The starting design is a helical, 91-residue minibinder that sits against surface loops and adjoining helices of pseudoazurin from Hyphomicrobiales.

Target: MGGSRAFAQDTSTGQASGAAAQTHEVQMLNKGSEGRPMQFEPAYLKIAPGDSVKFVATDKGHNSEAIPAMVPEGAETWKGKINEEITVTFDAEGIYGYKCAPHFGMGMVGLVQVGESPANLDAAETVKLPGKAKTRMAELIGQVGGAE

Starting design: DEEELYYLLYLIRKIIKLYIKGKKPFLSKLIREAKRLYIKYVLDEDDKEDYEEKDAREMLKGFYEEIGGDNFDEEEFEEFFRLWMAVDIDQ

This is the structural model for those sequences.
């Protein structure tokens, strides 16, 4: 019996290490389920590194774009067109603040937490935000700490 | 109140639609009304001014992109934005 070369493929035929990367959905809404106008839902979302978020154009007139000062250092930002269902993949751990451009001052903001250790949290808390975005983003950041 | 928010949104879209159609002579009054509503509804008069020129530009560009769609033209928007910024809410 001739010896075939050892077939190392069996050591790497493993499934992906754990669950496959997930795509989460965030709705862009004229009115949120709590009655608040102009909202992303969920507005706060915690995901694993490598996961994605799809911004769903449930209502028209919205977009999703990063707030550049509220993303981890060196992370890529994104900017969807109005009504565009953009999908963003998140690799770097930290928090990612984002907005709907036309409704930014009206409080249409969201926050994605990637992983457990939001190194840019303190920096994000210092960013000046217009109008109702100030209060709304502070509420979302408050969810990062696990406290109320 | 929620009705004033929807009226503000209607005014902003109406102003942009009229501008794109070339109906410029009537815009100053409408822009003033929209600015006053935005300050009253969105901004707290007791807060320091958070409504910077760049924030206004980003907001209005979003509405302009929505309405213009594939016909969006950056120079046209910048001309509109200069008109918007020139309107004094105290007139």
């Amino acid at each position: 019996m001739g010896g075939s070369r050892a077939f190392a493929q069996d050591t790497s035929t493993g499934q992906a290490s754990g669950a496959a990367a997930q795509t989460h959905e965030v709705q862009m809404l004229n009115k949120g389920s709590e009655g608040r106008p102009m909202q992303f839902e969920p507005a706060y979302l915690k995901i694993a590194p490598g996961d994605s978020v799809k911004f769903v154009a449930t209502d028209k007139g919205h977009n999703s774009e990063a707030i550049p000062a509220m993303v981890p250092e060196g992370a890529e930002t994104w900017k969807g067109k109005i009504n565009e269902e953009i999908t963003v993949t998140f690799d770097a751990e930290g928090i990612y603040g984002y907005k709907c451009a036309p409704h930014f001052g009206m409080g249409m903001v969201g926050l994605v937490q990637v992983g457990e250790s939001p190194a840019n949290l303190d920096a994000a808390e210092t960013v000046k935000l217009p109008g109702k975005a100030k209060t709304r983003m502070a509420e979302l950041i408050g969810q990062v700490g696990g406290a109320e | 109140d929620e009705e004033e928010l929807y009226y503000l949104l209607y005014l902003i879209r109406k102003i942009i639609k009229l501008y794109i159609k070339g109906k410029k002579p009537f815009l100053s009054k409408l822009i003033r009304e929209a600015k006053r509503l935005y300050i009253k509804y969105v901004l707290d008069e007791d807060d320091k001014e958070d409504y910077e020129e760049k924030d206004a530009r980003e907001m209005l560009k979003g509405f302009y992109e929505e309405i213009g769609g594939d016909n969006f033209d950056e120079e046209e928007f910048e001309e509109f934005f200069r008109l918007w910024m020139a309107v004094d809410i105290d007139q």

Binder helix 1 lays Leu5 and Leu9 on target Met106, while helix 2 sets Val42 against target Gly105. Aspartates in helix 3 pair with target Lys134, and helix 4 covers target Pro102 and Ile82. All structures and outcomes here are predictions from models, untested by experiment.

## Variant 1

Problem: Would the Met59→Tyr variant be a stronger or a weaker candidate for binding?

Solution: Far weaker, by prediction. Met59, in binder helix 4, rests on target Pro102, whereas the tyrosine variant cannot be placed reliably on the target. A rigid ring may not fit where flexible methionine does. The starting sequence remains the working design.

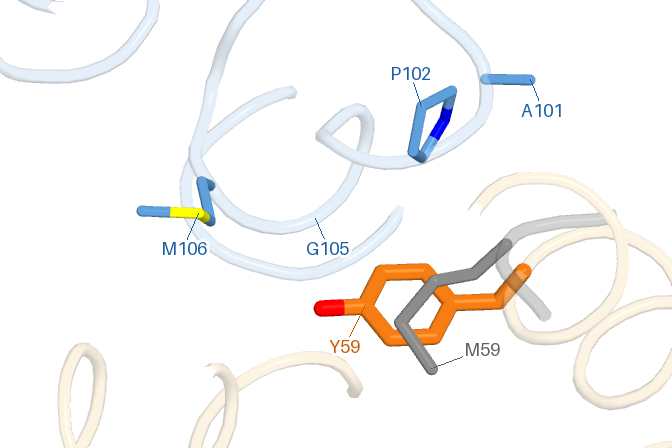
Met59→Tyr near target Pro102 and Met106, with the old side chain gray, the new one orange and target residues blue. The close-ups each come from a single predicted structure, whose polar contacts are dashed; the text goes by what most predictions agree on, which may be fewer bonds.

## Variant 2

Problem: Does Tyr6→His compromise binding relative to the working design?

Solution: Yes, it compromises predicted binding. Tyr6, in binder helix 1, grazes target Asn30, Pro37 and Met38. Histidine holds no lasting contact, perhaps because it is shorter, and binder Tyr41 leaves target Lys132.

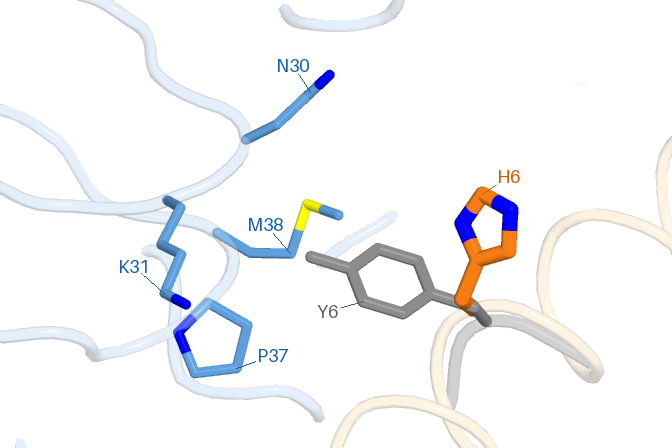
Tyr6→His near target Asn30, Pro37 and Met38.

## Variant 3

Problem: Does Glu66→Ile reduce the binder's affinity?

Solution: Yes, computed affinity drops sharply. Both side chains at this helix 4 position lie against target Gly61 and Ile82, so the contacts leave the loss unexplained. The site may prefer a polar or negatively charged group.

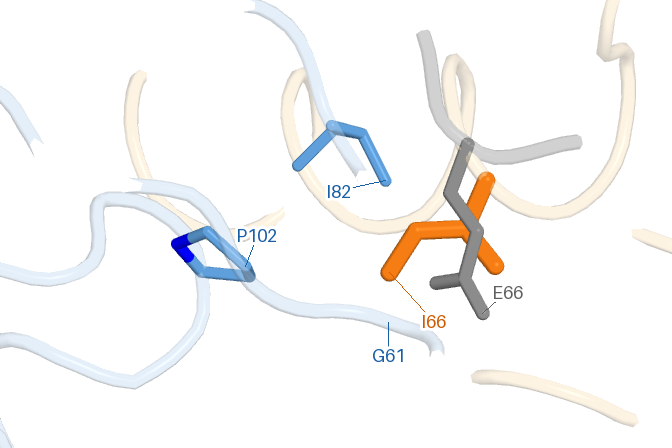
Glu66→Ile beside target Gly61 and Ile82.

## Variant 4

Problem: Is binding impaired by Val42→Ala?

Solution: Yes, severely, in the model. Alanine still meets target Gly105 from helix 2, and binder Tyr6 and Leu9 even gain contact with target Met38. Because glycine has no side chain, valine's extra carbons may be needed to fill the space above it.

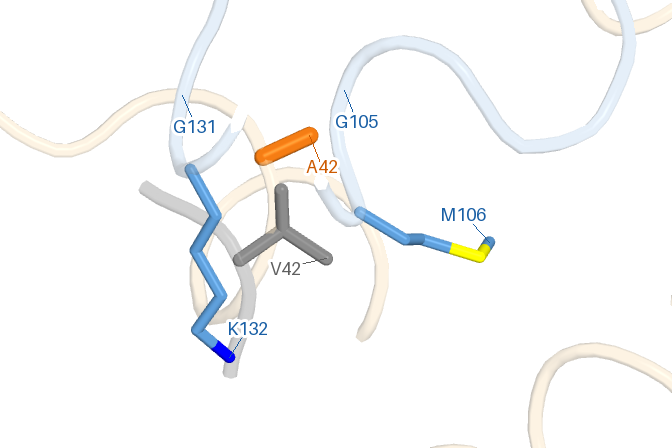
Val42→Ala beside target Gly105 and Met106.

## Variant 5

Problem: Can the Asp55→Met variant out-bind the working design?

Solution: No, it is predicted to fall short. Methionine keeps this helix 4 position's contact with target Pro130 and adds Gly105. However, target Lys134 switches its salt bridge from binder Asp47 to Asp44, and binder Tyr41 loses target Lys132. Giving up a negative charge near these lysines may outweigh the added packing.

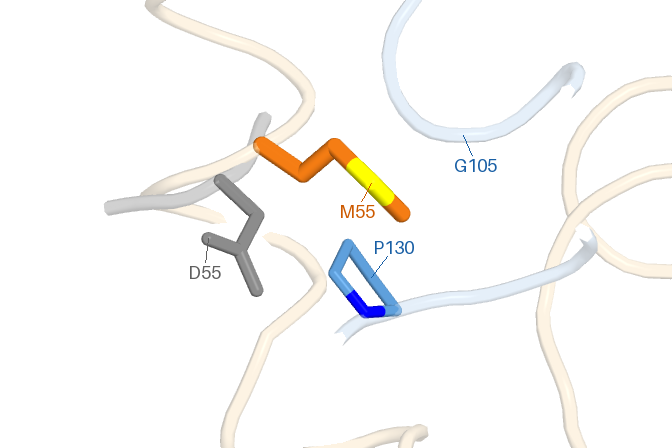
Asp55→Met with target Gly105 and Pro130.

## Variant 6

Problem: Does Gly62→Val render the binder less effective?

Solution: Yes, it is expected to bind less effectively. Gly62, in binder helix 4, only brushes target Ile82 and Pro102. Valine presses on both and on target Gly61, but binder Glu66 loses target Ile82 and binder Tyr41 loses target Lys132. The added bulk may prop the helix away.

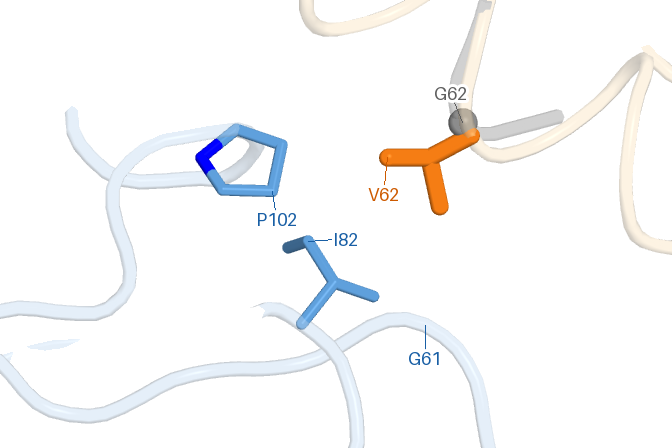
Gly62→Val near target Gly61, Ile82 and Pro102, with the old binder overlaid on the new pose.

## Variant 7

Problem: Would Leu9→Ile make a stronger or a weaker candidate?

Solution: Stronger, the prediction suggests. From helix 1, leucine engages target Met106, while isoleucine also reaches target Met38 and His103. Binder Glu2 and Tyr6 settle onto target Pro37, and Tyr6 hydrogen-bonds to the backbone of target Asn30, although binder Tyr41 leaves target Lys132. Branching nearer the backbone seems to suit this largely nonpolar patch. This variant becomes the working design.

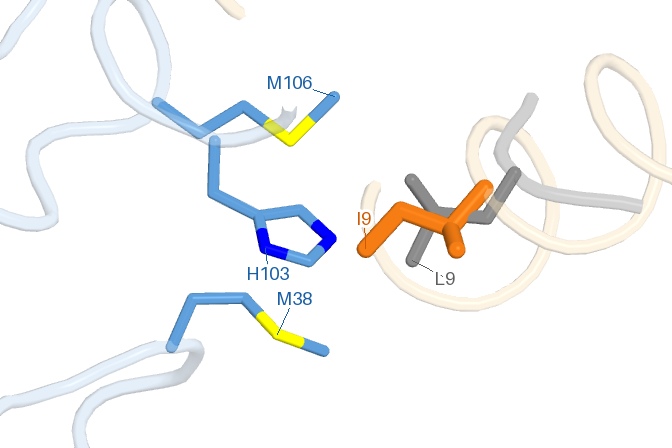
Leu9→Ile with target Met38, His103 and Met106.

## Variant 8

Problem: Does Tyr6→Leu compromise binding relative to the new working design?

Solution: Yes, modelled binding suffers. Binder Tyr6 now lies on target Pro37 and Met38 and bonds to the Asn30 backbone. Leucine loses that hydrogen bond and merely skims the other two residues. Like histidine, it probably lacks the reach of the larger ring.

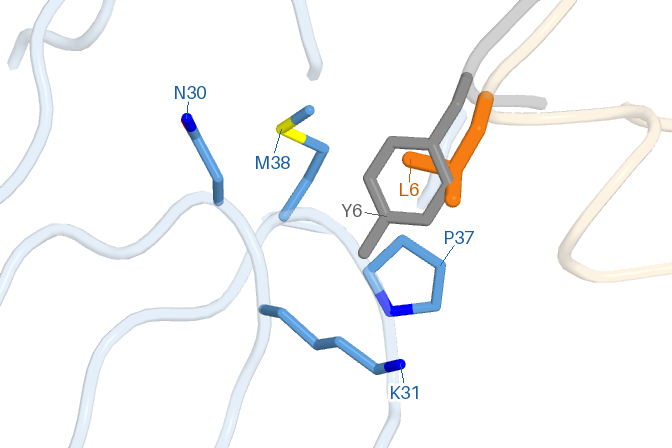
Tyr6→Leu near target Asn30, Pro37 and Met38.

## Variant 9

Problem: Does Arg13→Ser reduce affinity for the target?

Solution: Yes, it lowers predicted affinity. Arg13, in binder helix 1, just reaches target Gly61, and serine makes no stable contact. Binder Asp50 also stops packing against target Lys128. Arginine's length or charge may matter, but so faint a contact explains little.

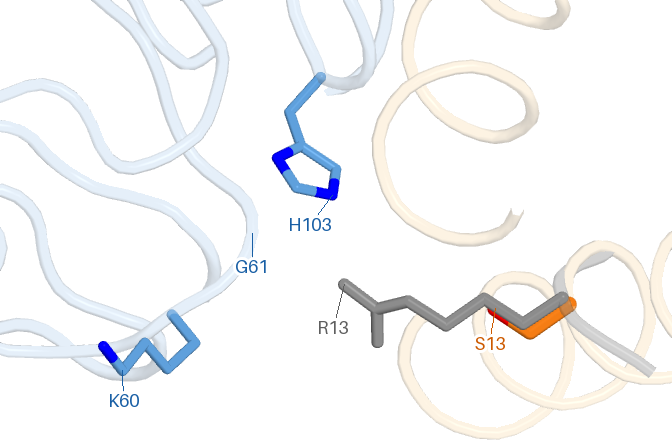
Arg13→Ser near target Lys60, Gly61 and His103.

## Variant 10

Problem: Is binding impaired by Asp50→Trp?

Solution: Yes, computed binding is impaired. Asp50, in binder helix 3, forms a salt bridge with target Lys128. Tryptophan spreads across target Lys128, Leu129 and Pro130 but cannot pair charges. The salt bridge appears more valuable here than the wider coverage.

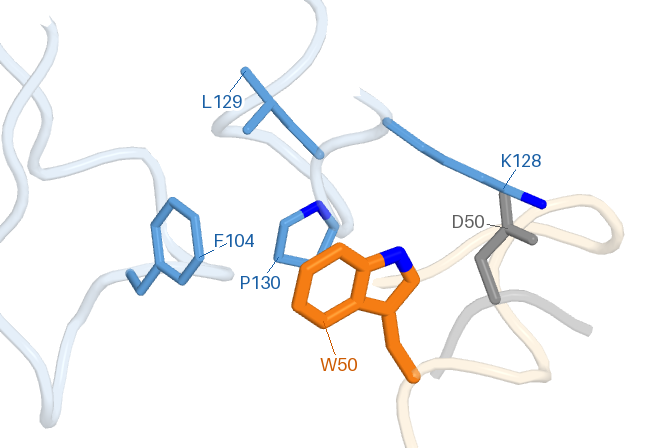
Asp50→Trp near target Lys128, Leu129 and Pro130, with the old binder overlaid on the new pose.

## Variant 11

Problem: Can the Glu52→Asp variant out-bind the working design?

Solution: No, the prediction is roughly a tie, and Glu52 stays. From a binder loop, glutamate forms a salt bridge with target Lys128 that the shorter aspartate does not. Binder Asp50 loses that lysine too. The contacts do not explain the tie, which cautions against blaming Asp50→Trp's decline on a lost salt bridge alone.

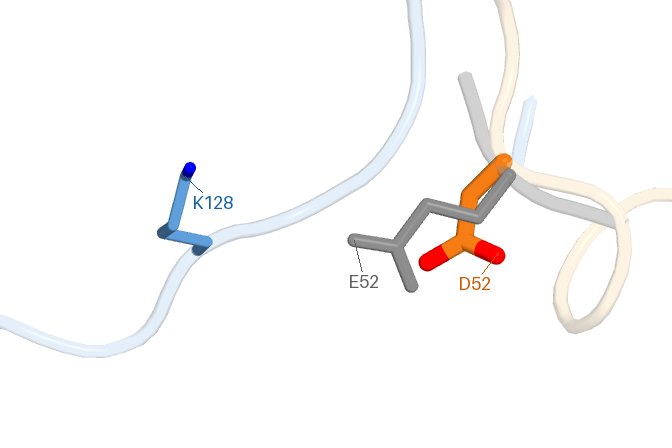
Glu52→Asp with target Lys128.

## Variant 12

Problem: Does Leu5→Gly render the binder less effective?

Solution: Yes, less effective in the model. Leu5, in binder helix 1, covers target Pro37 and Met106, whereas glycine hardly reaches Pro37. Among other rearrangements, binder Tyr6 loses target Met38 and binder Ile9 loses target His103. New contacts with target Lys132 and Lys134 apparently cannot repay the missing nonpolar surface, and glycine may also loosen the helix.

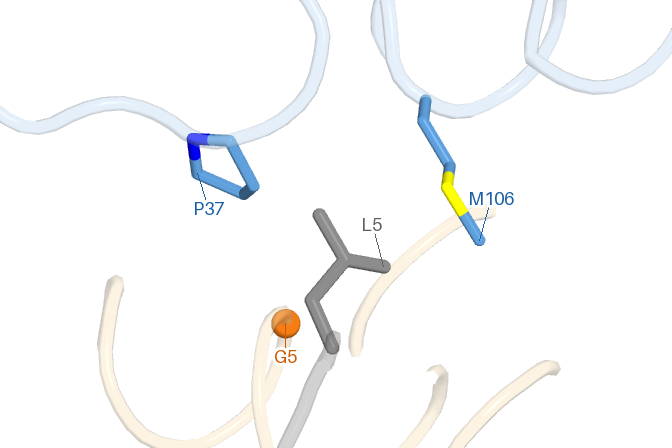
Leu5→Gly with target Pro37 and Met106.

## Variant 13

Problem: Would the Ile9→Tyr variant be a stronger or a weaker candidate?

Solution: Much weaker, according to the model. Tyrosine retains target Met38 and His103 but loses Met106, which both leucine and isoleucine touch. Binder Glu52 also loses its salt bridge to target Lys128. A long ring with a polar tip probably fits this patch poorly.

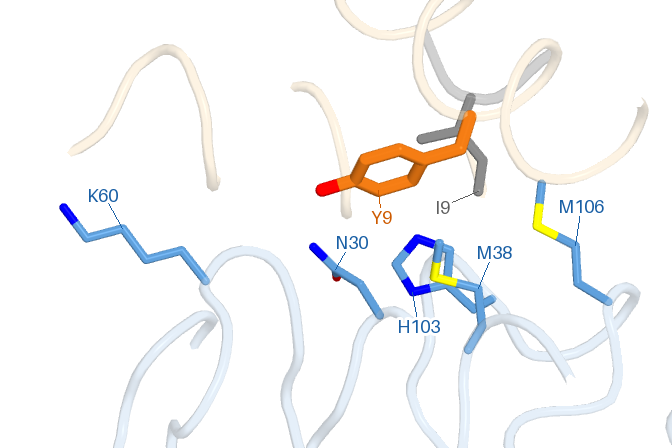
Ile9→Tyr among target Met38, His103 and Met106.

## Variant 14

Problem: Does Leu5→Phe compromise binding?

Solution: Yes, predicted binding is badly compromised. Phenylalanine keeps target Pro37 and Met106 and adds Lys132, but binder Glu2 comes off target Pro37 and binder Glu52 off target Lys128. The ring may disturb how helix 1 sits. Taken with the glycine variant, this suggests that position 5 needs a medium-sized side chain.

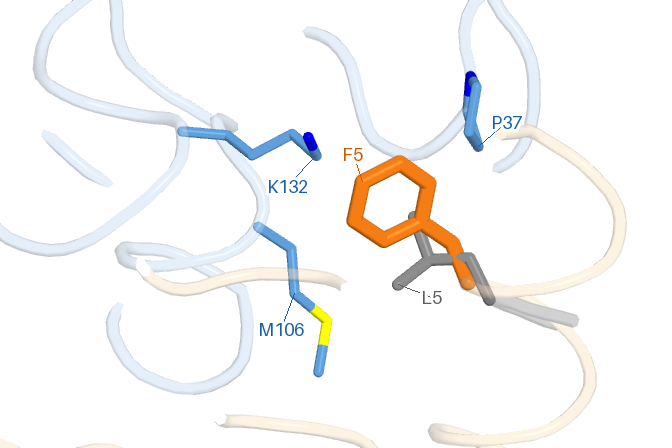
Leu5→Phe with target Pro37, Met106 and Lys132.

## Variant 15

Problem: Does Glu65→His in the binder reduce its affinity?

Solution: No, it raises the expected affinity. This helix 4 glutamate has no persistent partner, whereas histidine leans on target Ile82, and the binder shifts. Binder Glu2, Leu5 and Tyr6 gain target Arg36, Lys132 and Lys31, respectively, while Glu2 gives up target Pro37 and Tyr6 gives up target Asn30 and Met38. A mostly neutral ring plausibly suits isoleucine better than a carboxylate does, though the shift may also contribute. The replacement joins Leu9→Ile in the working design.

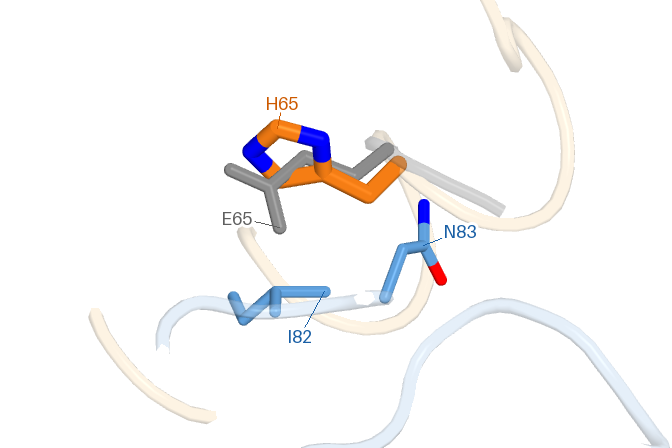
Glu65→His near target Ile82 and Asn83, with the old binder overlaid on the new pose.

## Variant 16

Problem: Is binding impaired by Gly62→Ser?

Solution: Yes, modelled binding is greatly impaired. Glycine lightly touches target Gly61, Ile82 and Pro102. Serine hydrogen-bonds to the Gly61 backbone and presses on Pro102, but contacts reshuffle elsewhere: some form, while binder Tyr38 loses target Met106 and binder Tyr41 its backbone hydrogen bond to target Lys132. As with valine, a side chain here seems to disturb a close fit.

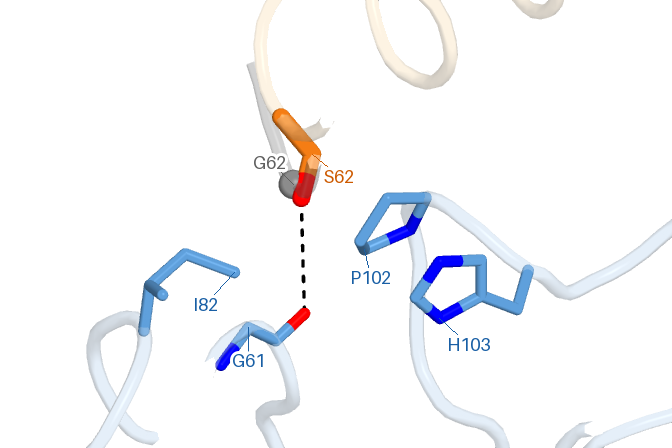
Gly62→Ser with target Gly61, Ile82 and Pro102.

## Variant 17

Problem: Can the Tyr6→Phe variant out-bind the working design?

Solution: No, the two are predicted to be about level, and Tyr6 is retained. Both rings rest on target Lys31, Gly35 and Pro37, but only tyrosine hydrogen-bonds to the Gly35 backbone. In this pose, the ring appears to matter more than its hydroxyl.

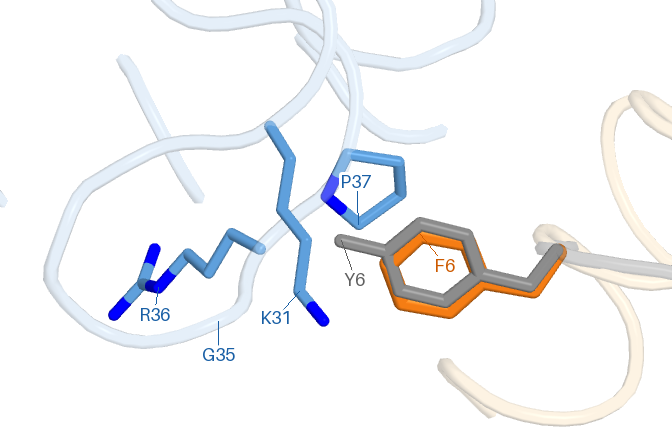
Tyr6→Phe with target Lys31, Gly35 and Pro37.

## What this target wants

The best design combines Leu9→Ile + Glu65→His. It is predicted to bind far better than the starting design, with a confidently modelled interface.

Final design: DEEELYYLIYLIRKIIKLYIKGKKPFLSKLIREAKRLYIKYVLDEDDKEDYEEKDAREMLKGFYHEIGGDNFDEEEFEEFFRLWMAVDIDQ

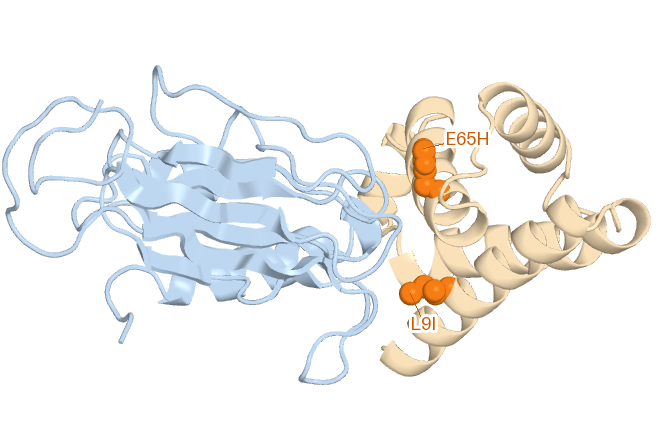
The final complex, with the target pale blue, the binder pale orange and the side chains from Leu9→Ile + Glu65→His as orange spheres.

The predictions favor closely sized nonpolar side chains around target Pro37, Met38, Gly105 and Met106: leucine at binder position 5, isoleucine at 9, valine at 42, and tyrosine or phenylalanine at 6. On binder helix 4, they favor methionine at 59, glycine at 62, histidine at 65 against target Ile82, and glutamate at 66, which ends up hydrogen-bonded to target Asn30. Binder Phe63 also lies on the methionine patch, though no variant probes it.

Acidic binder residues face the target's lysines, with Asp44 and Asp47 pairing with Lys134 and Asp50 with Lys128. The predictions favor keeping binder Asp50, Asp55 and Arg13, although not every salt bridge appears essential. They argue against trimming positions 5, 6 or 42, putting aromatic rings at 5, 9, 50 or 59, and adding a side chain at 62, even where the bulk brings new contacts.